Researcher: The target is a DUF6968 domain-containing protein from Streptomyces finlayi: MELPSARHVVTPMSEHLNVIATRIFEAGEEREIVVTFGAPLPVGEDEWVCTYRISGLTRPDGQPLSSSSEGGESHGHDGVQAIRGALTMANATLVNARTKWGVPLTFLGQQDLMLE

The starting binder is a nanobody: QVQLVESGGGLVQAGGSLRLSCAASGFTSSSYFTWWYRQAPGKEREWVAAIRVSDGGIWYADSVKGRFTISRDNAKNTVYLQMNSLKPEDTAVYYCNVEEFLDPGSTADYWGQGTQVTVSA

Predicted complex (target, then binder):
């Protein structure tokens, strides 16, 4: 009797996010902003992608967010470059929300979000 | 003196494709980022794709991933945005923007005049 095996078929057009890391930020009292990072996946020769998502981010003025404030994907030569790019853009998005809209953001009570 | 010229906009039916170009001149450094932004009527300008020349890093916003492809021709100092599977919500003026150094609190240093993309249902 053979054990069941899990086959991982990488599908470059899949919207499936296989989460490998989650960071939760404090957004003032009783609110949270959650960032998730997906497993880097190969999408071509020497091309890897890492998807990230940002949830709970809202504007204090009630205006709608652009789609680029809710997530995106980073492409790199290998999976490490793709992950690093995802960290970079997630950080830039959160810092911009703090400076542009005044979103209160801390990690472990600190102003440093520790994403870079 | 830095100049950026966008081209390639136009009218296309939903499901169609367009390729935008951003030709740059006057830069003295090869370390820079090229962004594509778009602005629809009544909305804030938003980035959709970016490329960093120093390491070849590429970023896409969720709304365009899998449909848009950014690329660069170093010999022509030109960045392209291939837009496939276009939707009416992609209708906007598209701008290229170049930053010689990424600065999180920053000014967009150089902008083109924009090129209109209109996607009909």
């Amino acid at each position: 009797m053979e054990l069941p095996s899990a086959r991982h078929v990488v599908t470059p057009m899949s919207e499936h996010l296989n989460v490998i890391a989650t960071r939760i930020f404090e957004a003032g009292e009783e609110r949270e902003i959650v960032v998730t990072f997906g497993a880097p996946l190969p999408v071509g020769e020497d091309e890897w992608v890492c998807t990230y998502r940002i949830s709970g981010l809202t504007r204090p003025d009630g205006q709608p967010l652009s789609s680029s404030s809710e997530g995106g994907e980073s492409h790199g030569h290998d999976g490490v470059q793709a992950i690093r790019g995802a960290l970079t853009m997630a950080n830039a998005t959160l810092v911009n929300a703090r400076t542009k809209w005044g979103v209160p953001l801390t990690f472990l009570g600190q102003q440093d979000l520790m994403l870079e | 003196q830095v100049q950026l010229v966008e081209s390639g906009g136009g009218l296309v039916q939903a499901g169609g494709s367009l390729r935008l170009s951003c030709a740059a001149s006057g830069f003295t450094s090869s370390s820079y980022f090229t962004w594509w932004y778009r602005q629809a009527p009544g909305k804030e300008r938003e980035w959709v794709a970016a490329i960093r020349v120093s390491d070849g890093g590429i970023w896409y916003a969720d709304s365009v991933k899998g449909r848009f492809t950014i690329s660069r021709d170093n010999a022509k100092n030109t960045v392209y945005l291939q837009m496939n599977s276009l939707k009416p919500e992609d209708t906007a003026v598209y701008y290229c923007n170049v930053e010689e150094f990424l600065d999180p609190g920053s000014t967009a240093d150089y902008w083109g005049q924009g090129t209109q993309v209109t996607v009909s249902a």

With residues numbered sequentially along each chain, not by an antibody scheme, how does it sit?

Modeller: The complexes are modelled and every binding outcome is predicted from them, so nothing here is measured. The nanobody leans on CDR2 and its framework. Its Ile58 and Tyr60 pair backbone to backbone with a target strand at His75 and Glu73. Binder Trp35, Trp47 and Trp59 gather around Met89 on a target helix. Salt bridges link binder Glu44 to target Arg59 and Lys100, binder Asp62 to target Arg53, and binder Lys65 to target Glu15.

Researcher: What does Asp55→Ser + Gly57→Arg do in the binder's CDR2?

Modeller: Asp55 hydrogen-bonds through its backbone to target Gln81, while Gly57 grazes target His75 and Gln81. Computed binding goes down sharply, and no reliable pose emerges. Arginine may be too bulky here, but the two effects cannot be separated.

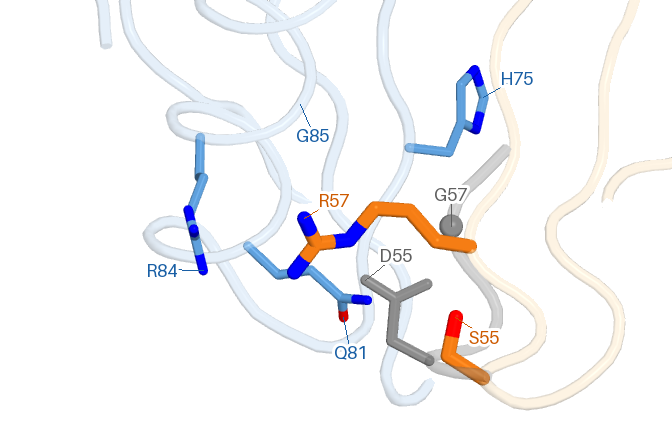
Asp55→Ser + Gly57→Arg overlaid on the earlier pose, with old side chains gray, new ones orange, and target His75, Gln81, Arg84 and Gly85 blue. Here and below, any dashes link polar atoms that lie close in one sampled model; the text goes by what most predictions agree on, which may be fewer bonds.

Researcher: And Gly57→Ser + Ile58→Leu?

Modeller: Next to the lightly engaged Gly57, Ile58 rests against target His75 and pairs with its backbone. This mutant underperforms badly in silico and cannot be placed with confidence. Losing isoleucine's strand-favoring shape could contribute, though neither substitution is isolated.

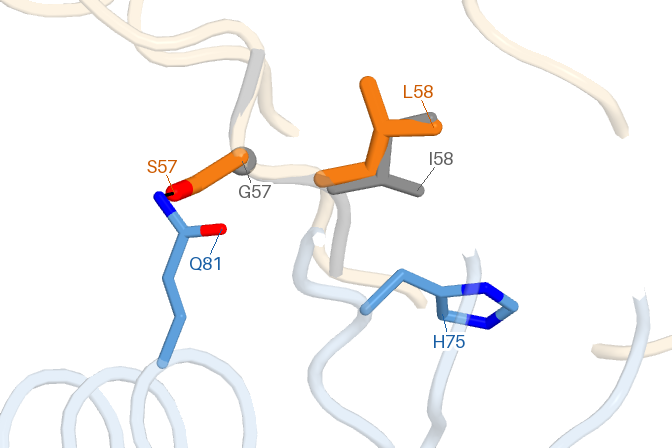
Gly57→Ser + Ile58→Leu beside target His75 and Gln81.

Researcher: What about Trp35→Phe + Ile58→Gln?

Modeller: Trp35, in CDR1, lies against target Met89, and Ile58 against target His75. The modelled interface deteriorates severely, leaving no dependable pose. The pair may disturb the helix and strand contacts at once.

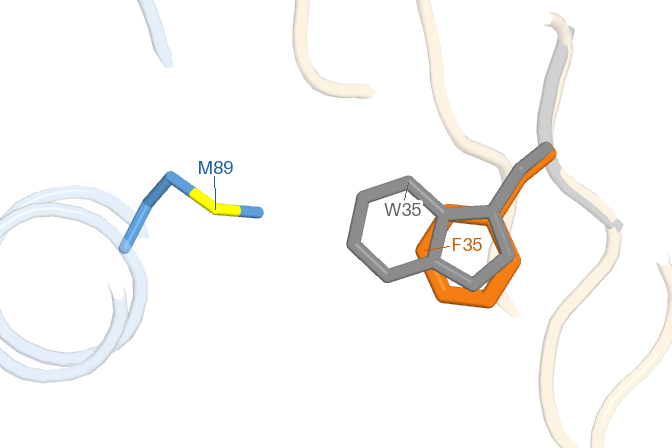
Trp35→Phe overlaid on the earlier pose, with target Met89.

Researcher: How does Asp103→Gly fare in CDR3?

Modeller: Asp103 has no lasting contact with the target. Computed binding goes down steeply, and the binder's placement becomes uncertain. Contacts don't explain this; glycine might make the loop too flexible.

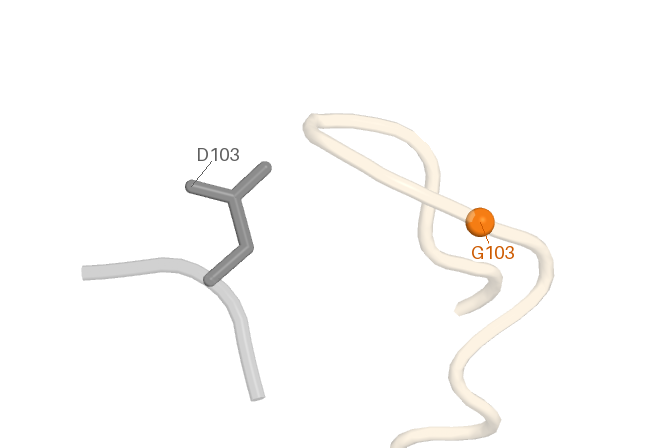
Asp103→Gly overlaid on the earlier pose, with no target residue close enough to draw.

Researcher: What happens with Trp35→Tyr?

Modeller: This replaces an indole touching target Met89. The mutant underperforms by a wide margin in silico, without a trustworthy pose. A smaller, more polar ring probably covers methionine less well.

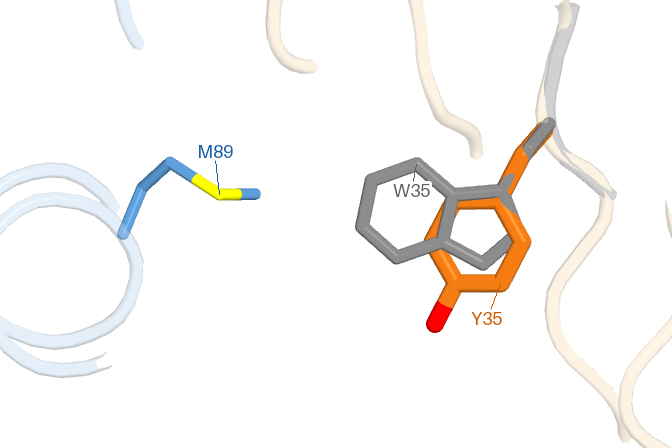
Trp35→Tyr overlaid on the earlier pose, near target Met89.

Researcher: And Asp55→Glu?

Modeller: Asp55 supplies the backbone hydrogen bond to target Gln81. Computed binding goes down. The pose shifts, and Glu55 only brushes target Arg84. Binder Trp35, Tyr37 and Arg52 gain contacts with target Ala92, Asn96 and Glu116, respectively, but binder Ile58 and Tyr60 stop packing against target His75. The gains apparently cannot repay a looser hold on the strand.

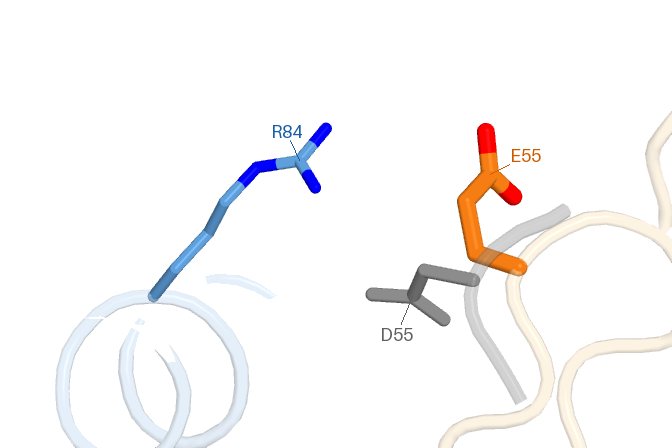
Asp55→Glu near target Arg84, with the old binder overlaid on the new pose.

Researcher: What does Ile58→Val do?

Modeller: It trims a carbon from the side chain lying on target His75. The modelled interface deteriorates greatly, with no convincing pose. Valine also favors strands, so that tendency alone seems insufficient.

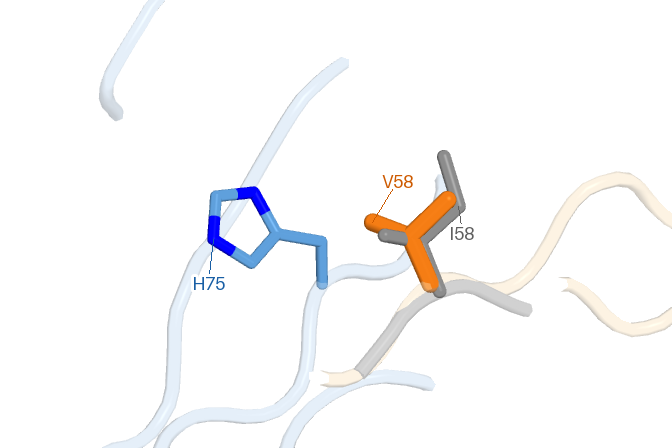
Ile58→Val overlaid on the earlier pose, beside target His75.

Researcher: How about Thr34→Val + Gly105→Asp?

Modeller: Neither Thr34 in CDR1 nor Gly105 in CDR3 touches the target consistently. The mutant outperforms the starting design in silico and becomes the running best. The new residues make no steady contact either, so direct contacts leave the gain unexplained. Either might help set a loop's shape.

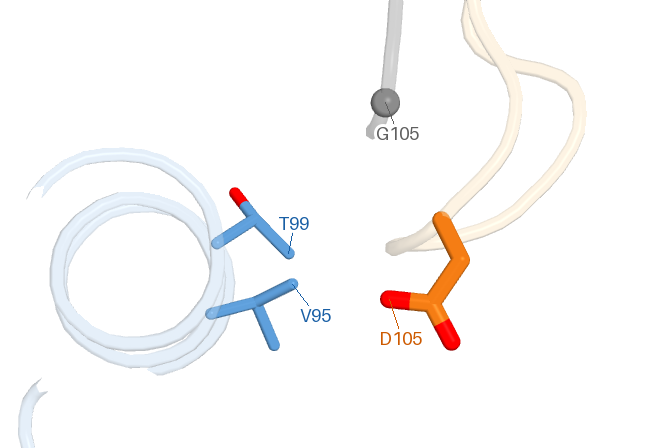
Gly105→Asp with target Val95 and Thr99.

Researcher: What does Ile58→Val do on this background?

Modeller: Ile58 still has both its backbone bond and its packing with target His75. Computed binding goes down heavily. Valine keeps both contacts, and binder Trp47 gains a hydrogen bond to target Ser68, but binder Glu46 and Ser63 lose their contacts with target Ser66 and Ser67. The trim may alter how the framework seats.

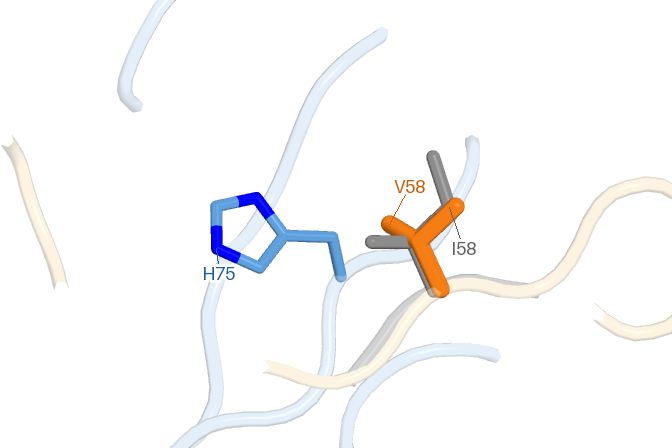
Ile58→Val against target His75.

Researcher: And Asp55→Gly?

Modeller: In the running best, Asp55 hydrogen-bonds to target Gln81 through both backbone and side chain. The modelled interface deteriorates drastically, and no clear pose remains. Glycine removes the side-chain bond and may loosen the CDR2 turn.

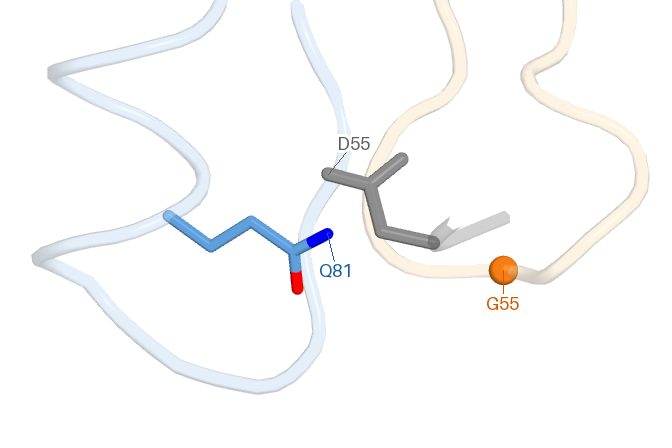
Asp55→Gly overlaid on the earlier pose, with target Gln81.

Researcher: What comes of Gly57→Thr?

Modeller: Gly57 only skims target His75 and Gln81. Computed binding goes up, and the substitution joins the running best. Thr57 hydrogen-bonds to target Gln81, while binder Asp55 loses its side-chain bond there and Ile58 its packing against target His75. Threonine may be the better-placed partner for that glutamine.

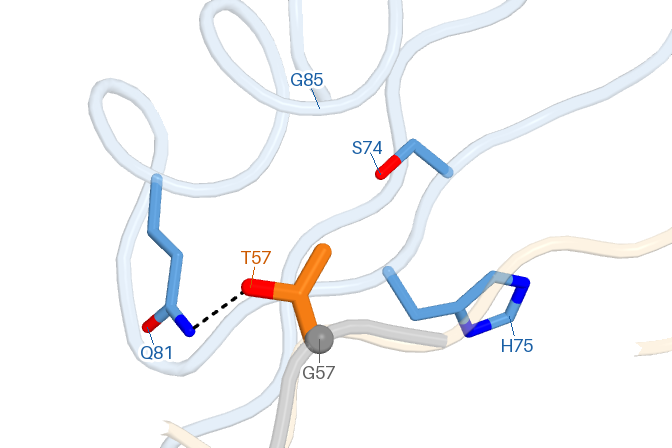
Gly57→Thr among target Ser74, His75, Gln81 and Gly85.

Researcher: What about Leu102→Phe?

Modeller: Leu102, in CDR3, sits against Thr88 and Ala92 on the target helix. The modelled interface improves, making this the running best. Phe102 keeps both contacts and also reaches target Met89. Binder Asp103 gains a hydrogen bond to target Asn96, and binder Pro104 settles against target Met89. The broader ring probably fills this largely nonpolar patch better and helps seat the loop.

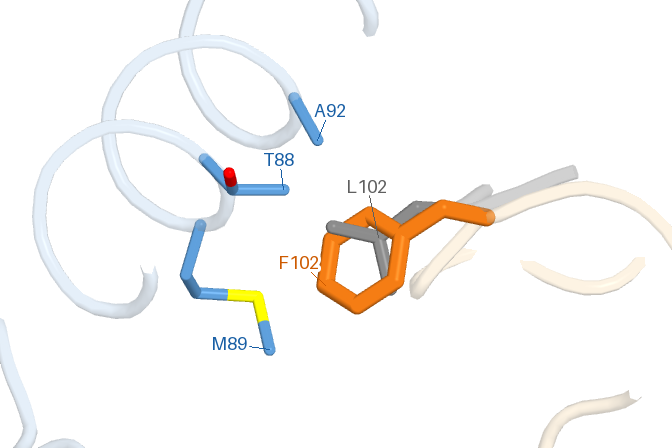
Leu102→Phe against target Thr88, Met89 and Ala92.

Researcher: How does Trp59→Phe fare?

Modeller: Binder Trp59 presses against target Ser74, Gly85 and Met89, and hydrogen-bonds to the Gly85 backbone. In silico the mutant underperforms severely, yielding no credible pose. Phenylalanine is smaller and lacks the indole NH, so both packing and bonding likely suffer.

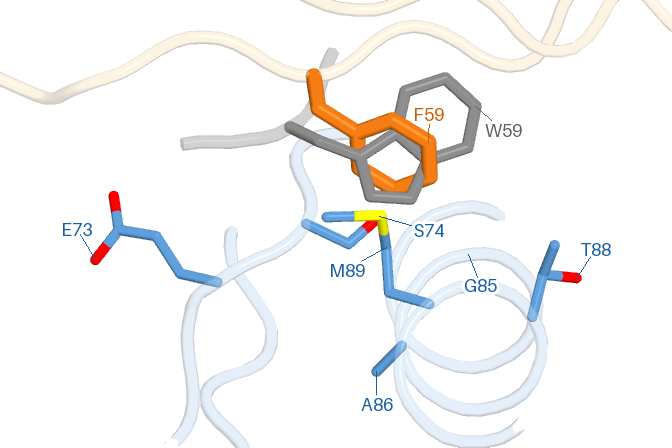
Trp59→Phe with target Glu73, Ser74, Gly85, Ala86, Thr88 and Met89.

Researcher: And Ile58→Ser?

Modeller: Ile58 now uses its backbone to bond with target Ser74 and His75. Computed binding goes down a long way. The pose moves, Ser58 has no stable contact, and binder Glu46, Tyr60 and Ala61 lose their packing against target Ser66, Glu73 and Ser68. Isoleucine may hold the backbone in position for pairing.

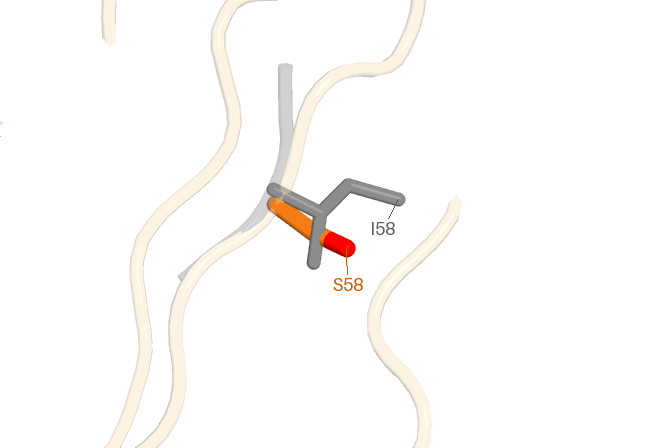
Ile58→Ser, with the old binder overlaid on the new pose and no target residue close enough to draw.

Researcher: What happens with Thr57→Ser?

Modeller: Thr57 hydrogen-bonds to target Gln81. The mutant underperforms the running best in silico. Serine keeps that bond, and the contacts lost when threonine arrived return, but binder Ile58 loses its backbone bond to target Ser74. Threonine's methyl group may help orient this stretch.

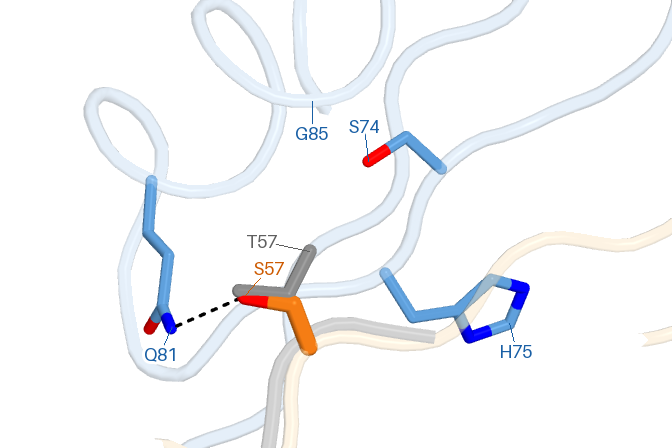
Thr57→Ser among target Ser74, His75, Gln81 and Gly85.

Researcher: And Phe102→Ile?

Modeller: Phe102 covers target Thr88, Met89 and Ala92. The modelled interface deteriorates. Ile102 makes no persistent contact, binder Ile58 loses its bond to target Ser74, and binder Asp62 lets go of target Gly71. Isoleucine branches nearer the backbone than leucine or phenylalanine, which may keep it from reaching the helix.

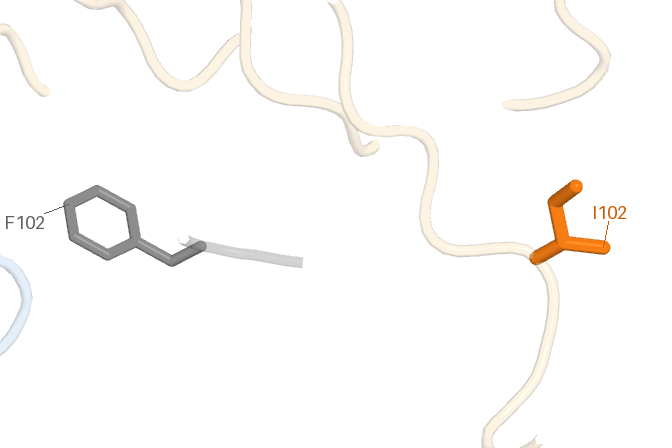
Phe102→Ile, with the old binder overlaid on the new pose and no target residue within drawing range.

Researcher: What does Trp59→Gln do?

Modeller: Trp59 spans target Ser74, Gly85 and Met89, donating a hydrogen bond to the Gly85 backbone. Computed binding goes down sharply, with the pose unresolved. Glutamine can also donate a bond, which suggests that the ring's size and rigidity matter.

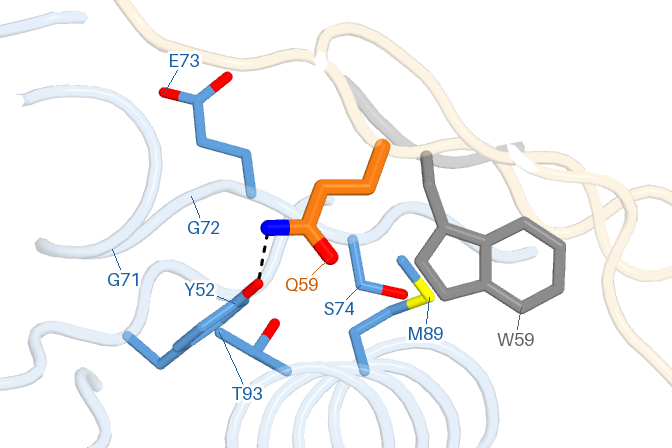
Trp59→Gln amid target residues including Tyr52, Glu73, Ser74 and Met89.

Researcher: How about Asp55→Asn + Asp105→Glu?

Modeller: Asp55's backbone bonds to target Gln81, and Asp105 now rests against target Asn96. This mutant underperforms greatly in silico and has no reliable placement. The lost charge at 55 or the extra length at 105 could be responsible.

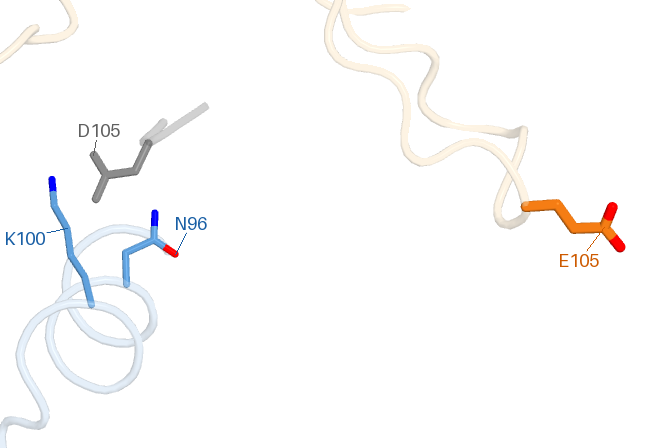
Asp105→Glu overlaid on the earlier pose, near target Asn96 and Lys100.

Researcher: And Ile58→Glu + Asp103→Glu?

Modeller: Ile58 bonds through its backbone to target Ser74 and His75, while Asp103 hydrogen-bonds to target Asn96. The modelled interface deteriorates severely. Glu58 retains only the His75 bond and lies near the like-charged target Glu47, while Glu103 has no steady partner. Repulsion and the lost bonds may both contribute.

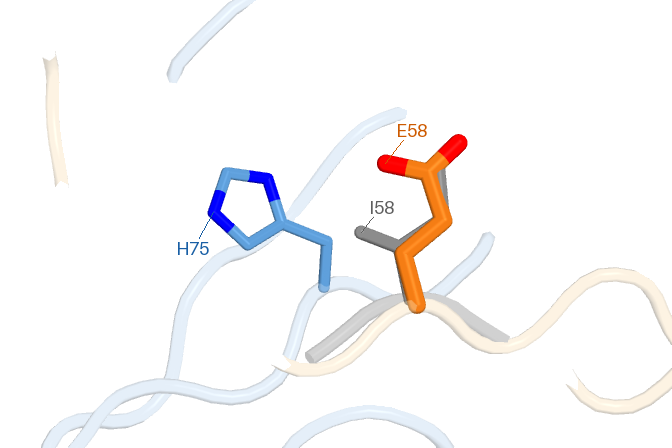
Ile58→Glu beside target His75.

Researcher: Which design is best overall?

Modeller: The one carrying Thr34→Val + Gly57→Thr + Leu102→Phe + Gly105→Asp. It far outperforms the start in silico, with a confidently predicted interface. Its sequence is: QVQLVESGGGLVQAGGSLRLSCAASGFTSSSYFVWWYRQAPGKEREWVAAIRVSDGTIWYADSVKGRFTISRDNAKNTVYLQMNSLKPEDTAVYYCNVEEFFDPDSTADYWGQGTQVTVSA

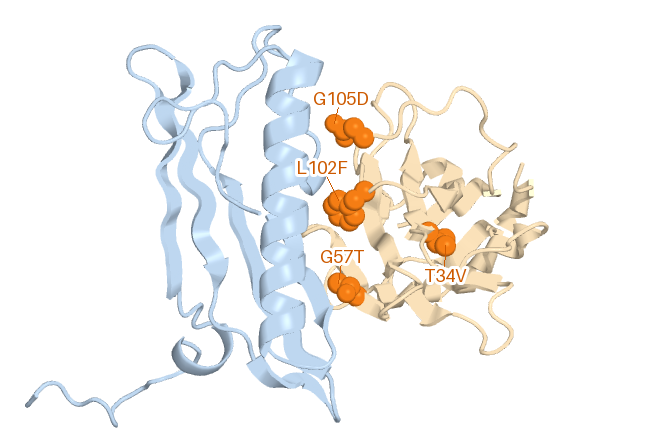
The final complex, with the target pale blue, the binder pale orange and the side chains changed from the start as orange spheres.

Researcher: What does this target want from a binder?

Modeller: The predictions favor large aromatic side chains around target Met89: binder Trp35, Trp47, Trp59 and Phe102, with Trp59 also bonding to the target's Gly85 backbone. They favor backbone pairing with the target strand through binder Ile58 and Tyr60, and threonine at 57, alongside Asp55, to engage target Gln81. In CDR3, the short side chains of Asp103 and Asp105 meet target Asn96, though the benefit of Asp105 cannot be separated from that of Val34. Binder Glu44 and Asp62 keep their salt bridges but, like Trp47 and Tyr60, are untested by substitution.

The predictions argue against smaller side chains at binder positions 35, 59 and 102, glycine at 55 or 103, glutamate at 55, and replacing Ile58, even with something as similar as valine.